User: The target is an ArsR family transcriptional regulator from Alphaproteobacteria.

Target sequence: MKPTDLTELKTNANVMAARLKMMSHPERLLMLCRMDEGEVSVTELVALTGLSQSSVSQHLAMLREEGVVTIRGEAQTRYYSLKDNVVRQIIHALCDICENSCE

Starting antibody Fv, with heavy (H:) and light (L:) chains each numbered sequentially: VH: QVQLQQSGAELVRPGTSVKMSCKAAGYTLVPNTIGWIKQRPGHGLEWIGDINLDYGTTNYNEKFKVKATLTADTSSVTAYMQLSSLTSEDSAIYYCTRIRRGSLAYWGQGTLVTVSA VL: DIVMTQSPSSLAMSVGQKVTLSCKSSQSVYSDNQNVNYLAWYQQKPGQSPKMLVYFADYRHSGVPDRFIGSGSGTDFTLTISSVQAEDLADYFCQQSLNGIMTFGAGTKLELK

Folding the sequences together gives this model.
Amino acid sequence: MKPTDLTELKTNANVMAARLKMMSHPERLLMLCRMDEGEVSVTELVALTGLSQSSVSQHLAMLREEGVVTIRGEAQTRYYSLKDNVVRQIIHALCDICENSCE
Amino acid sequence: QVQLQQSGAELVRPGTSVKMSCKAAGYTLVPNTIGWIKQRPGHGLEWIGDINLDYGTTNYNEKFKVKATLTADTSSVTAYMQLSSLTSEDSAIYYCTRIRRGSLAYWGQGTLVTVSA
Amino acid sequence: DIVMTQSPSSLAMSVGQKVTLSCKSSQSVYSDNQNVNYLAWYQQKPGQSPKMLVYFADYRHSGVPDRFIGSGSGTDFTLTISSVQAEDLADYFCQQSLNGIMTFGAGTKLELK
């Protein structure tokens, strides 16, 4: 990155901070980690997090509005997937640290 | 550190069944999915199927759907594979793997199965 | 099934040389919904279990040396070893896992001169 324009540096920092904020909730972090493994139903995310379906749906709506996740419908089931590669790379770094240090 | 410990080698007769185990250990933030891979000299690697240890849901390679049965014991974090109606074509090394992000991130040491009359 | 074709089948190299291994799939292994290619590379040394080097085509697995570089997209993929070391003697396999169905290439055997 060429630091000839502080506006670009500040814009990049704001984008990254917004991504970190998305992950700062424990249940959102669990959902993001699971969606990184592959697509997942709302029912499975409810079971994983222990949250109500309405709470899970609210978190997913936030993530979808920010472009972090995508939705696919199949019959009566909706499946969510992680799409944002910035968030994916951050999750991979956290998982690597956790698996190497948290054991 | 994720570790997979497989049961020991099996010498078995044609027409019988064998059941092998794969015990998973180590930290995880996601449900455990254990895959099974067959390796024979000259035949490369073949995916048999996988099982989610927390929910018991299975996903099979159609080629192995009759041959292999995948089960799990969630309390002991152990996956099992039973091979039925054994023939010499089933003589192979069988690996269990921890699947992460659709890939075979961690591998057990393998279980050698020898089918001999 | 998606067929995975690896080339060359074998090659011999000296320590320090750059190695490029090819893997081609019969269909795209890109997932638009997840914005990743479901392509992985594995190393298997004689008498050992395979170990993962690369996943999602170009993500290096934790603990894998920087000299192993995955690249490519869609149907054409490459594993590059930028400076081959003596311990890199092994078979190398590619694998796709699009839609939860896995198939493997036949492998490339790397020998050192």

Advisor: All the structures and binding outcomes discussed here come from computational prediction, and none is measured.

User: What does the first step, H:L29G + H:I99V + H:R100Y, do?

Advisor: It is predicted to diminish binding sharply. In the parent sequence, H:Leu29 rests against target Cys95, H:Ile99 grazes target Glu37, and H:Arg100 in CDR-H3 forms salt bridges with target Glu37 and Glu99. The variant has no reliable docked position. Losing a positive charge beside those acids is a plausible cause, though the three replacements cannot be separated.

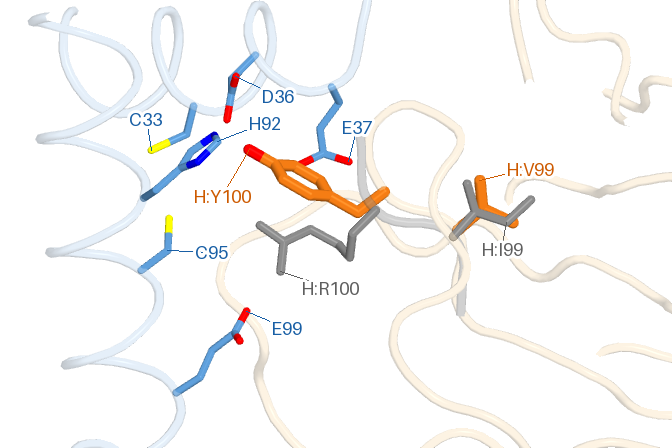
H:R100Y and H:I99V, overlaid on the parent's pose near target Glu37 and Glu99, with old side chains gray, new ones orange and target residues blue. In every panel, a dashed line is a polar contact in that particular model; only those that persist from model to model count as bonds in the text.

User: What about H:P31I + H:R101N + L:V36T?

Advisor: Predicted binding is greatly diminished. H:Pro31 normally lies against target Leu48, and L:Val36 against target Arg88. H:Arg101 pairs with target Asp36, hydrogen-bonds to His92 and reaches Glu37 through a backbone hydrogen bond. Asparagine lacks its length and charge, which may be why no dependable pose emerges.

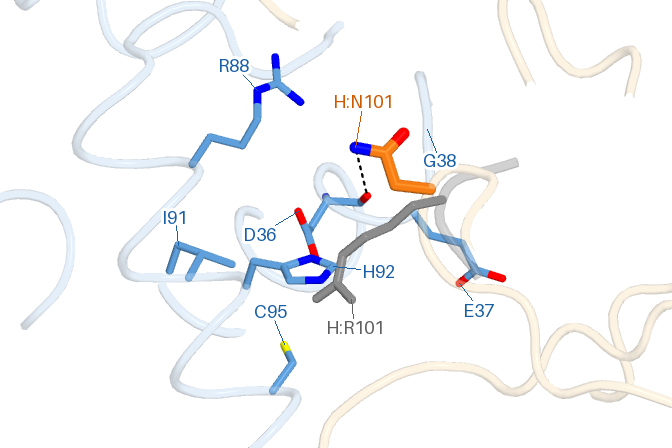
H:R101N, with target Asp36, Glu37 and His92.

User: How does H:R100K fare alone?

Advisor: It is predicted to diminish binding. Lysine keeps the salt bridge to target Glu99 but loses both charge pairing and packing with Glu37. Positive charge alone seems insufficient: arginine's broad guanidinium group can apparently span both acids.

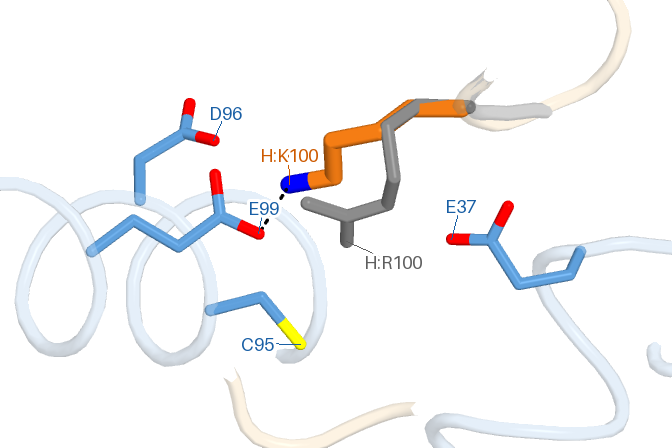
H:R100K, with target Glu37 and Glu99.

User: And H:P31R?

Advisor: Predicted binding is essentially unchanged. This CDR-H1 position gives up proline's contact with target Leu48, and the arginine finds no lasting partner. H:Tyr55 also stops packing against target Glu44, so both contacts look dispensable here.

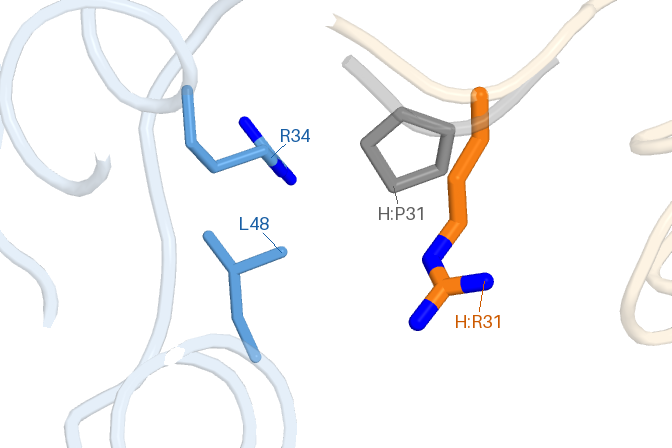
H:P31R, with target Arg34 and Leu48.

User: What happens with H:R100S + H:R101H + L:Y55K?

Advisor: The set is predicted to diminish binding severely, leaving no trustworthy pose. It removes the arginines that pair with target Asp36, Glu37 and Glu99, along with framework residue L:Tyr55, which packs against and hydrogen-bonds to target His92. Any of these losses could contribute.

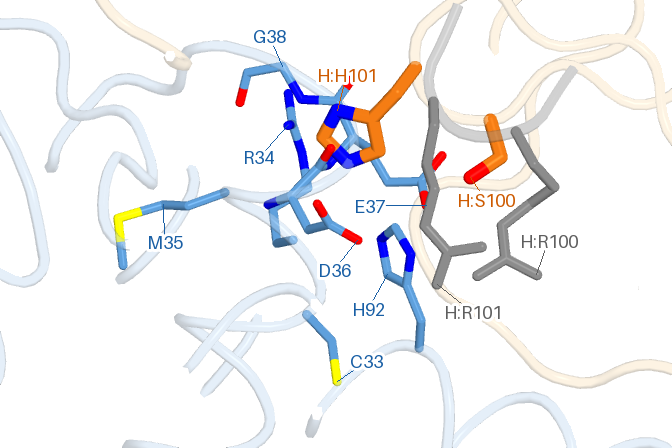
H:R101H and H:R100S, overlaid on the parent's pose near target Asp36, Glu37 and His92.

User: And L:D32E + L:Q34K + L:Y59F?

Advisor: A steep drop in binding is predicted. In the parent, L:Asp32 pairs with target Lys83, while L:Gln34 touches target Ser81 and makes a backbone hydrogen bond with Arg88. L:Tyr59 lies against target Arg88, Gln89 and His92. The variant cannot be placed reliably. A lysine near target Arg88 may be repelled, but this step does not test that separately.

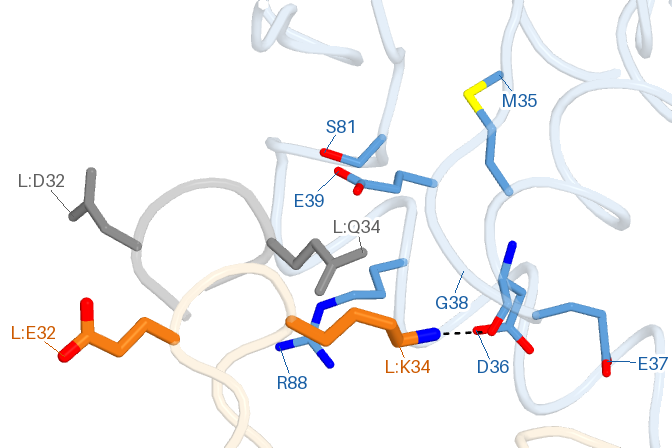
L:Q34K and L:D32E, with target Asp36, Ser81 and Arg88.

User: What comes of H:Y27E + L:D32Y + L:N33D?

Advisor: They are predicted to diminish binding. H:Tyr27's packing against target Cys98 and Cys102 gives way to a glutamate that only brushes Cys98 and Glu99. L:Tyr32 cannot keep the salt bridge to target Lys83. Position L:33 loses its backbone hydrogen bond with target Thr70 and puts a negative charge near Glu39. H:Tyr55 also leaves target Glu44. Poorer charge matching probably contributes.

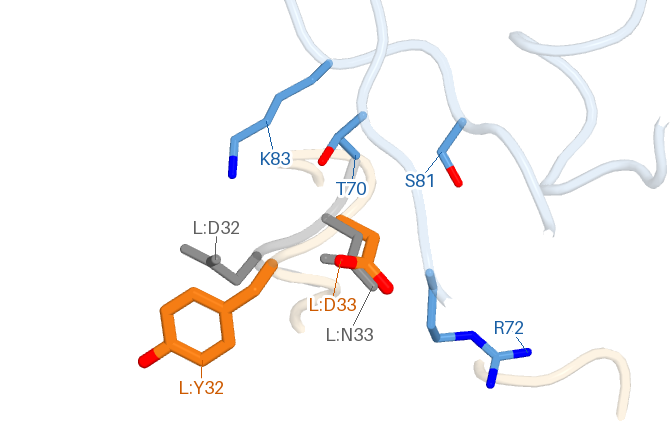
L:N33D and L:D32Y, with target Thr70 and Lys83.

User: What does H:L29I + H:R101A do?

Advisor: This pair is predicted to diminish binding heavily, and no convincing complex forms. Isoleucine keeps the hydrophobic character of the leucine beside target Cys95, whereas alanine removes the side chain linking target Asp36 and His92. The arginine loss is the likelier cause, though it is not isolated.

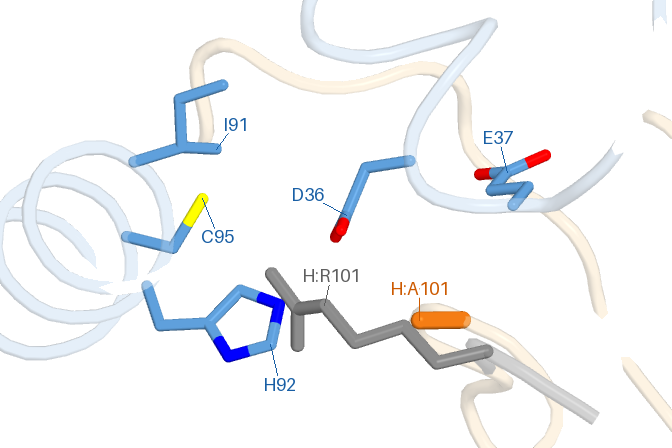
H:R101A, with target Asp36, Glu37 and His92.

User: And H:R101H by itself?

Advisor: On its own, it is predicted to diminish binding drastically, with no reliable pose. Histidine is shorter and mostly uncharged, so it probably cannot pair with target Asp36 while reaching His92. Losing this arginine could therefore suffice to explain the other steps that replace it.

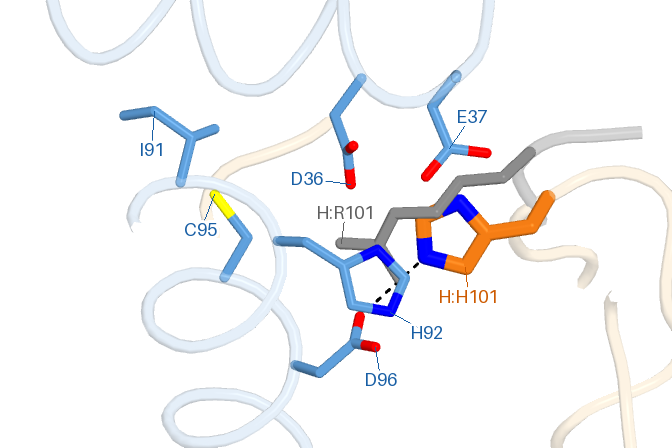
H:R101H, with target Asp36, Glu37 and His92.

User: How about H:G102Q?

Advisor: It is predicted to boost binding and joins the parent sequence. Glycine only grazes target Glu37, and glutamine lightly touches both Glu37 and Gly38. Elsewhere, L:Gln34 gains a hydrogen bond to target Ser81. The direct contacts are faint, so the benefit may come from restraining CDR-H3, since glutamine allows less backbone freedom than glycine.

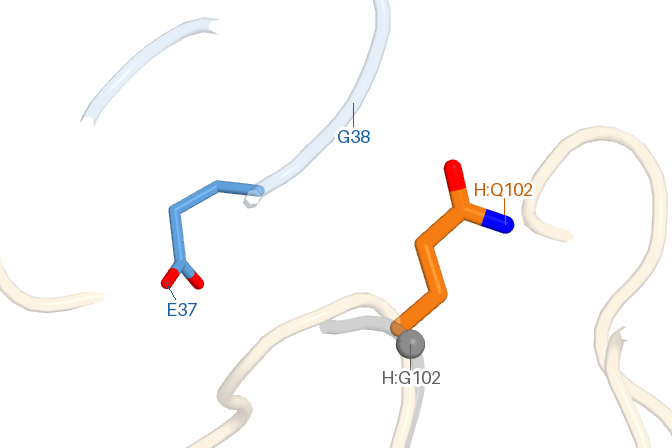
H:G102Q, with target Glu37 and Gly38.

User: What follows from H:R100P + L:Q34R?

Advisor: Binding is predicted to diminish sharply, and the docking becomes uncertain. Proline removes the salt bridges to target Glu37 and Glu99 and may distort CDR-H3. Arginine replaces the glutamine bonded to target Ser81, bringing positive charge toward Arg88. Either could be responsible.

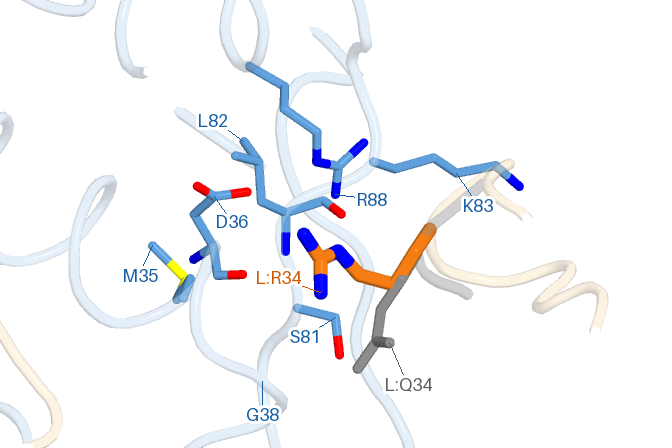
L:Q34R, overlaid on the parent's pose near target Ser81, Lys83 and Arg88.

User: And H:P31E?

Advisor: It is predicted to leave binding about level, so the proline stays. The contact with target Leu48 gives way to packing against Glu37, despite the like charges. H:Val30 gains contact with target Arg34, and H:Arg101 with Glu37, while H:Tyr27 leaves target Cys98 and Cys102. These changes may roughly cancel.

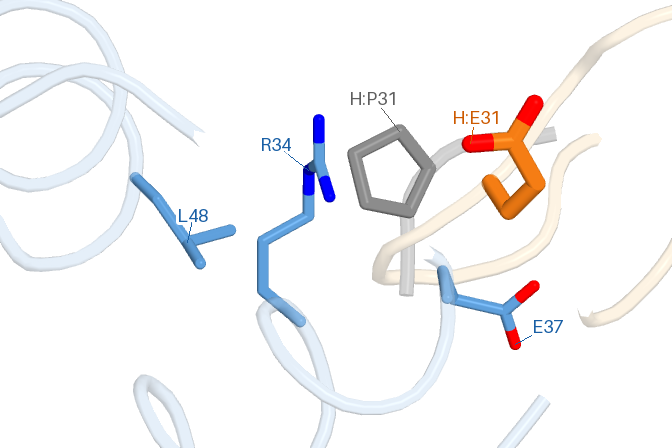
H:P31E, with target Arg34, Glu37 and Leu48.

User: What about its neighbor, with H:V30Q?

Advisor: The replacement is predicted to diminish binding. Glutamine lies against target Cys33 and Glu37 just as valine does, although the distant hydrogen bond between L:Gln34 and target Ser81 disappears. The local contacts do not explain the decline; a compact nonpolar side chain may simply fit this helix better.

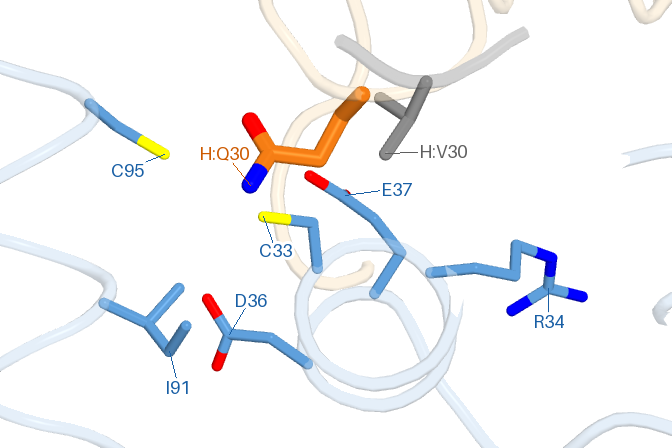
H:V30Q, with target Cys33, Arg34 and Glu37.

User: How does H:L29S + H:Q102G + L:Y38L turn out?

Advisor: A large loss of binding is predicted, with no credible pose. In the current parent, H:Leu29 only skims target Leu30 and Cys33, H:Gln102 skims Glu37 and Gly38, and L:Tyr38 has no stable contact. Restoring glycine undoes the earlier gain, but such faint contacts do not account for a drop this big.

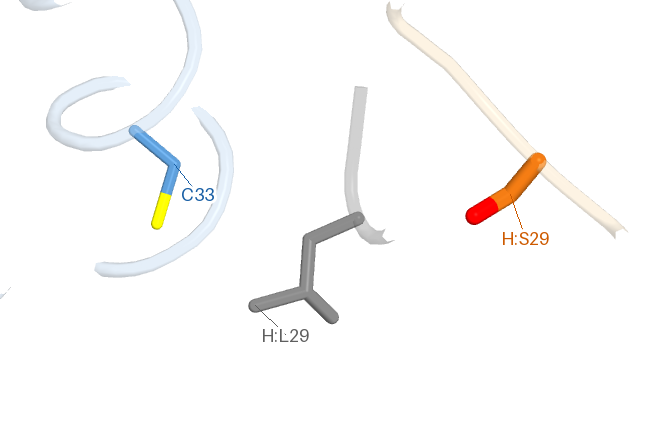
H:L29S, overlaid on the parent's pose near target Cys33.

User: What does L:Y55S do?

Advisor: It is predicted to diminish binding greatly. Serine keeps neither the packing nor the hydrogen bond with target His92. In CDR-L1, L:Asn33, L:Gln34 and L:Asn35 also lose hydrogen bonds with target Thr70, Ser81 and Asn85, respectively. A new bond from L:Tyr59 to target Asp96 does not compensate. The framework tyrosine seems to help seat the whole light chain.

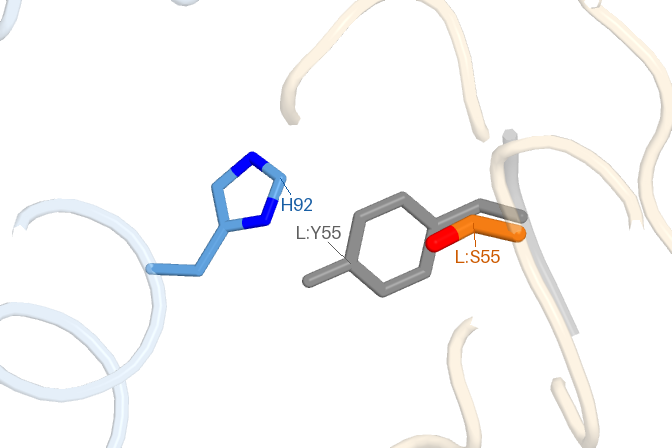
L:Y55S, with target His92.

User: And H:Y55N + L:Y59S?

Advisor: Together they are predicted to diminish binding. H:Asn55 loses contact with target Glu44, and L:Ser59 in CDR-L2 no longer reaches target Arg88, Gln89 or His92. Hydrogen bonds from CDR-L1 to target Ser81 and Asn85 also vanish. Since the Glu44 contact is lost harmlessly with H:P31R, the light-chain ring may matter more, though neither replacement is isolated.

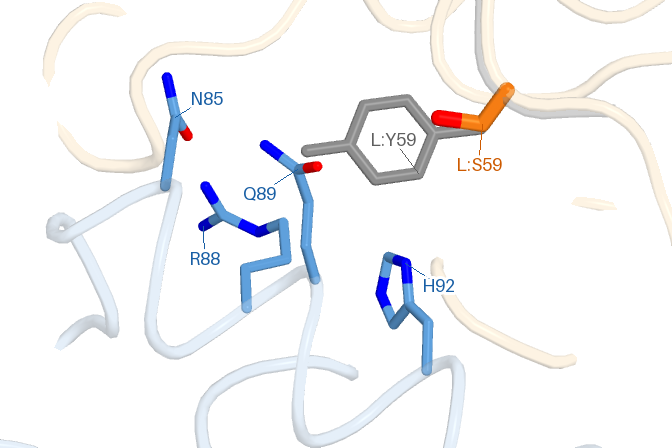
L:Y59S, with target Arg88, Gln89 and His92.

User: What is the result of H:L29S + H:P31R?

Advisor: The pair is predicted to boost binding, and both are carried forward. H:Ser29 grazes target Glu37 instead of Leu30 and Cys33. H:Arg31 trades proline's Leu48 contact for packing against target Arg34 and Glu37, despite sharing Arg34's charge. H:Val30 shifts from target Glu37 to Arg34, and H:Tyr27 leaves Cys98 and Cys102.

CDR-H1 appears to settle differently against the helix. H:P31R alone is neutral in the earlier parent, and H:L29S also occurs in a much poorer variant, so the benefit probably depends on context.

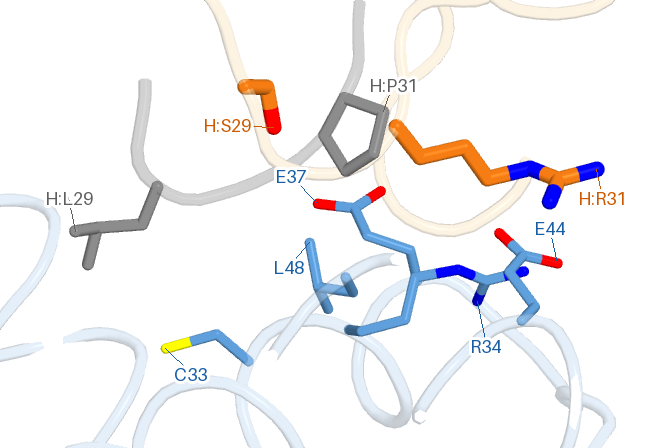
H:P31R and H:L29S, with target Cys33, Arg34, Glu37 and Leu48.

User: What about H:T33V + H:Y55F + L:Y38L?

Advisor: This set is predicted to boost binding and enters the parent sequence. H:Tyr55 in CDR-H2 by now only brushes target Glu44, whereas phenylalanine packs against it, perhaps fitting closer without the hydroxyl. Positions H:33 and L:38 make no stable target contact before or after, so any effect is probably indirect. L:Tyr59 loses its contact with target Gln89. No single replacement can be credited.

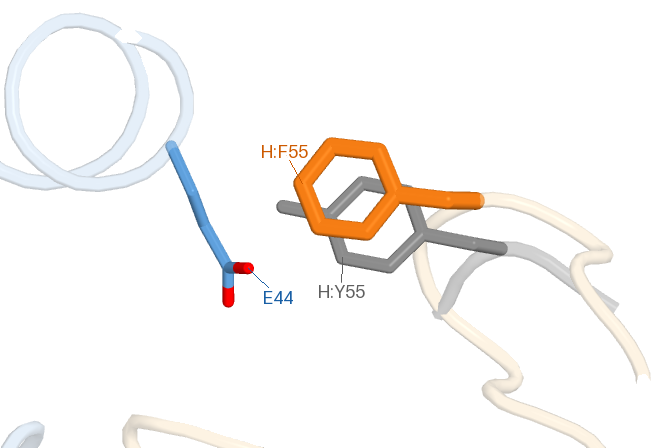
H:Y55F, with target Glu44.

User: Which design is best overall?

Advisor: The one carrying H:L29S + H:P31R + H:T33V + H:Y55F + H:G102Q + L:Y38L. It is predicted to bind far better than the start, with a confidently modelled interface.

Its sequence is: VH: QVQLQQSGAELVRPGTSVKMSCKAAGYTSVRNVIGWIKQRPGHGLEWIGDINLDFGTTNYNEKFKVKATLTADTSSVTAYMQLSSLTSEDSAIYYCTRIRRQSLAYWGQGTLVTVSA VL: DIVMTQSPSSLAMSVGQKVTLSCKSSQSVYSDNQNVNLLAWYQQKPGQSPKMLVYFADYRHSGVPDRFIGSGSGTDFTLTISSVQAEDLADYFCQQSLNGIMTFGAGTKLELK

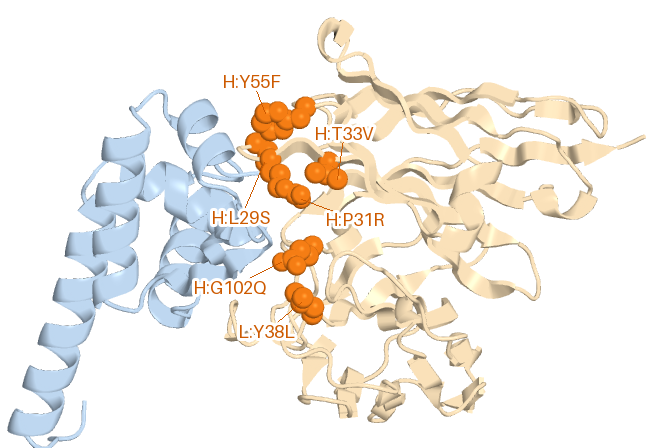
The whole final complex, with the target pale blue, the binder pale orange and side chains that differ from the start as orange spheres.

User: So what does this target want from a binder?

Advisor: The predictions favor two CDR-H3 arginines facing the target's acidic patch. H:Arg101 pairs with target Asp36 and hydrogen-bonds to His92. H:Arg100 pairs with target Glu37 and, in the final model, joins H:Arg98 in hydrogen-bonding to the backbone at the target's C-terminus. Beside them, H:Gln102 packs against target Gly38 and is preferred to glycine.

On the light chain, the predictions favor aromatic rings against the helix bearing target Arg88 and His92. L:Tyr55 has the clearest support, flanked by L:Phe56 and L:Tyr59. CDR-L1 supplies L:Asp32 for target Lys83, and backbone hydrogen bonds through L:Asn33, L:Gln34 and L:Asn35, though these are only tested in combination or not replaced at all.

Compact, nonpolar H:Val30 suits target Cys33, Arg34 and Leu48, and H:Phe55 suits Glu44. Position H:31 tolerates either charge, with arginine favored alongside H:Ser29.

The predictions argue against replacing H:Arg100, even with lysine, replacing H:Arg101, shrinking L:Tyr55 or putting glutamine at H:30. More tentatively, they disfavor positive charge at L:34 and negative charge at L:33.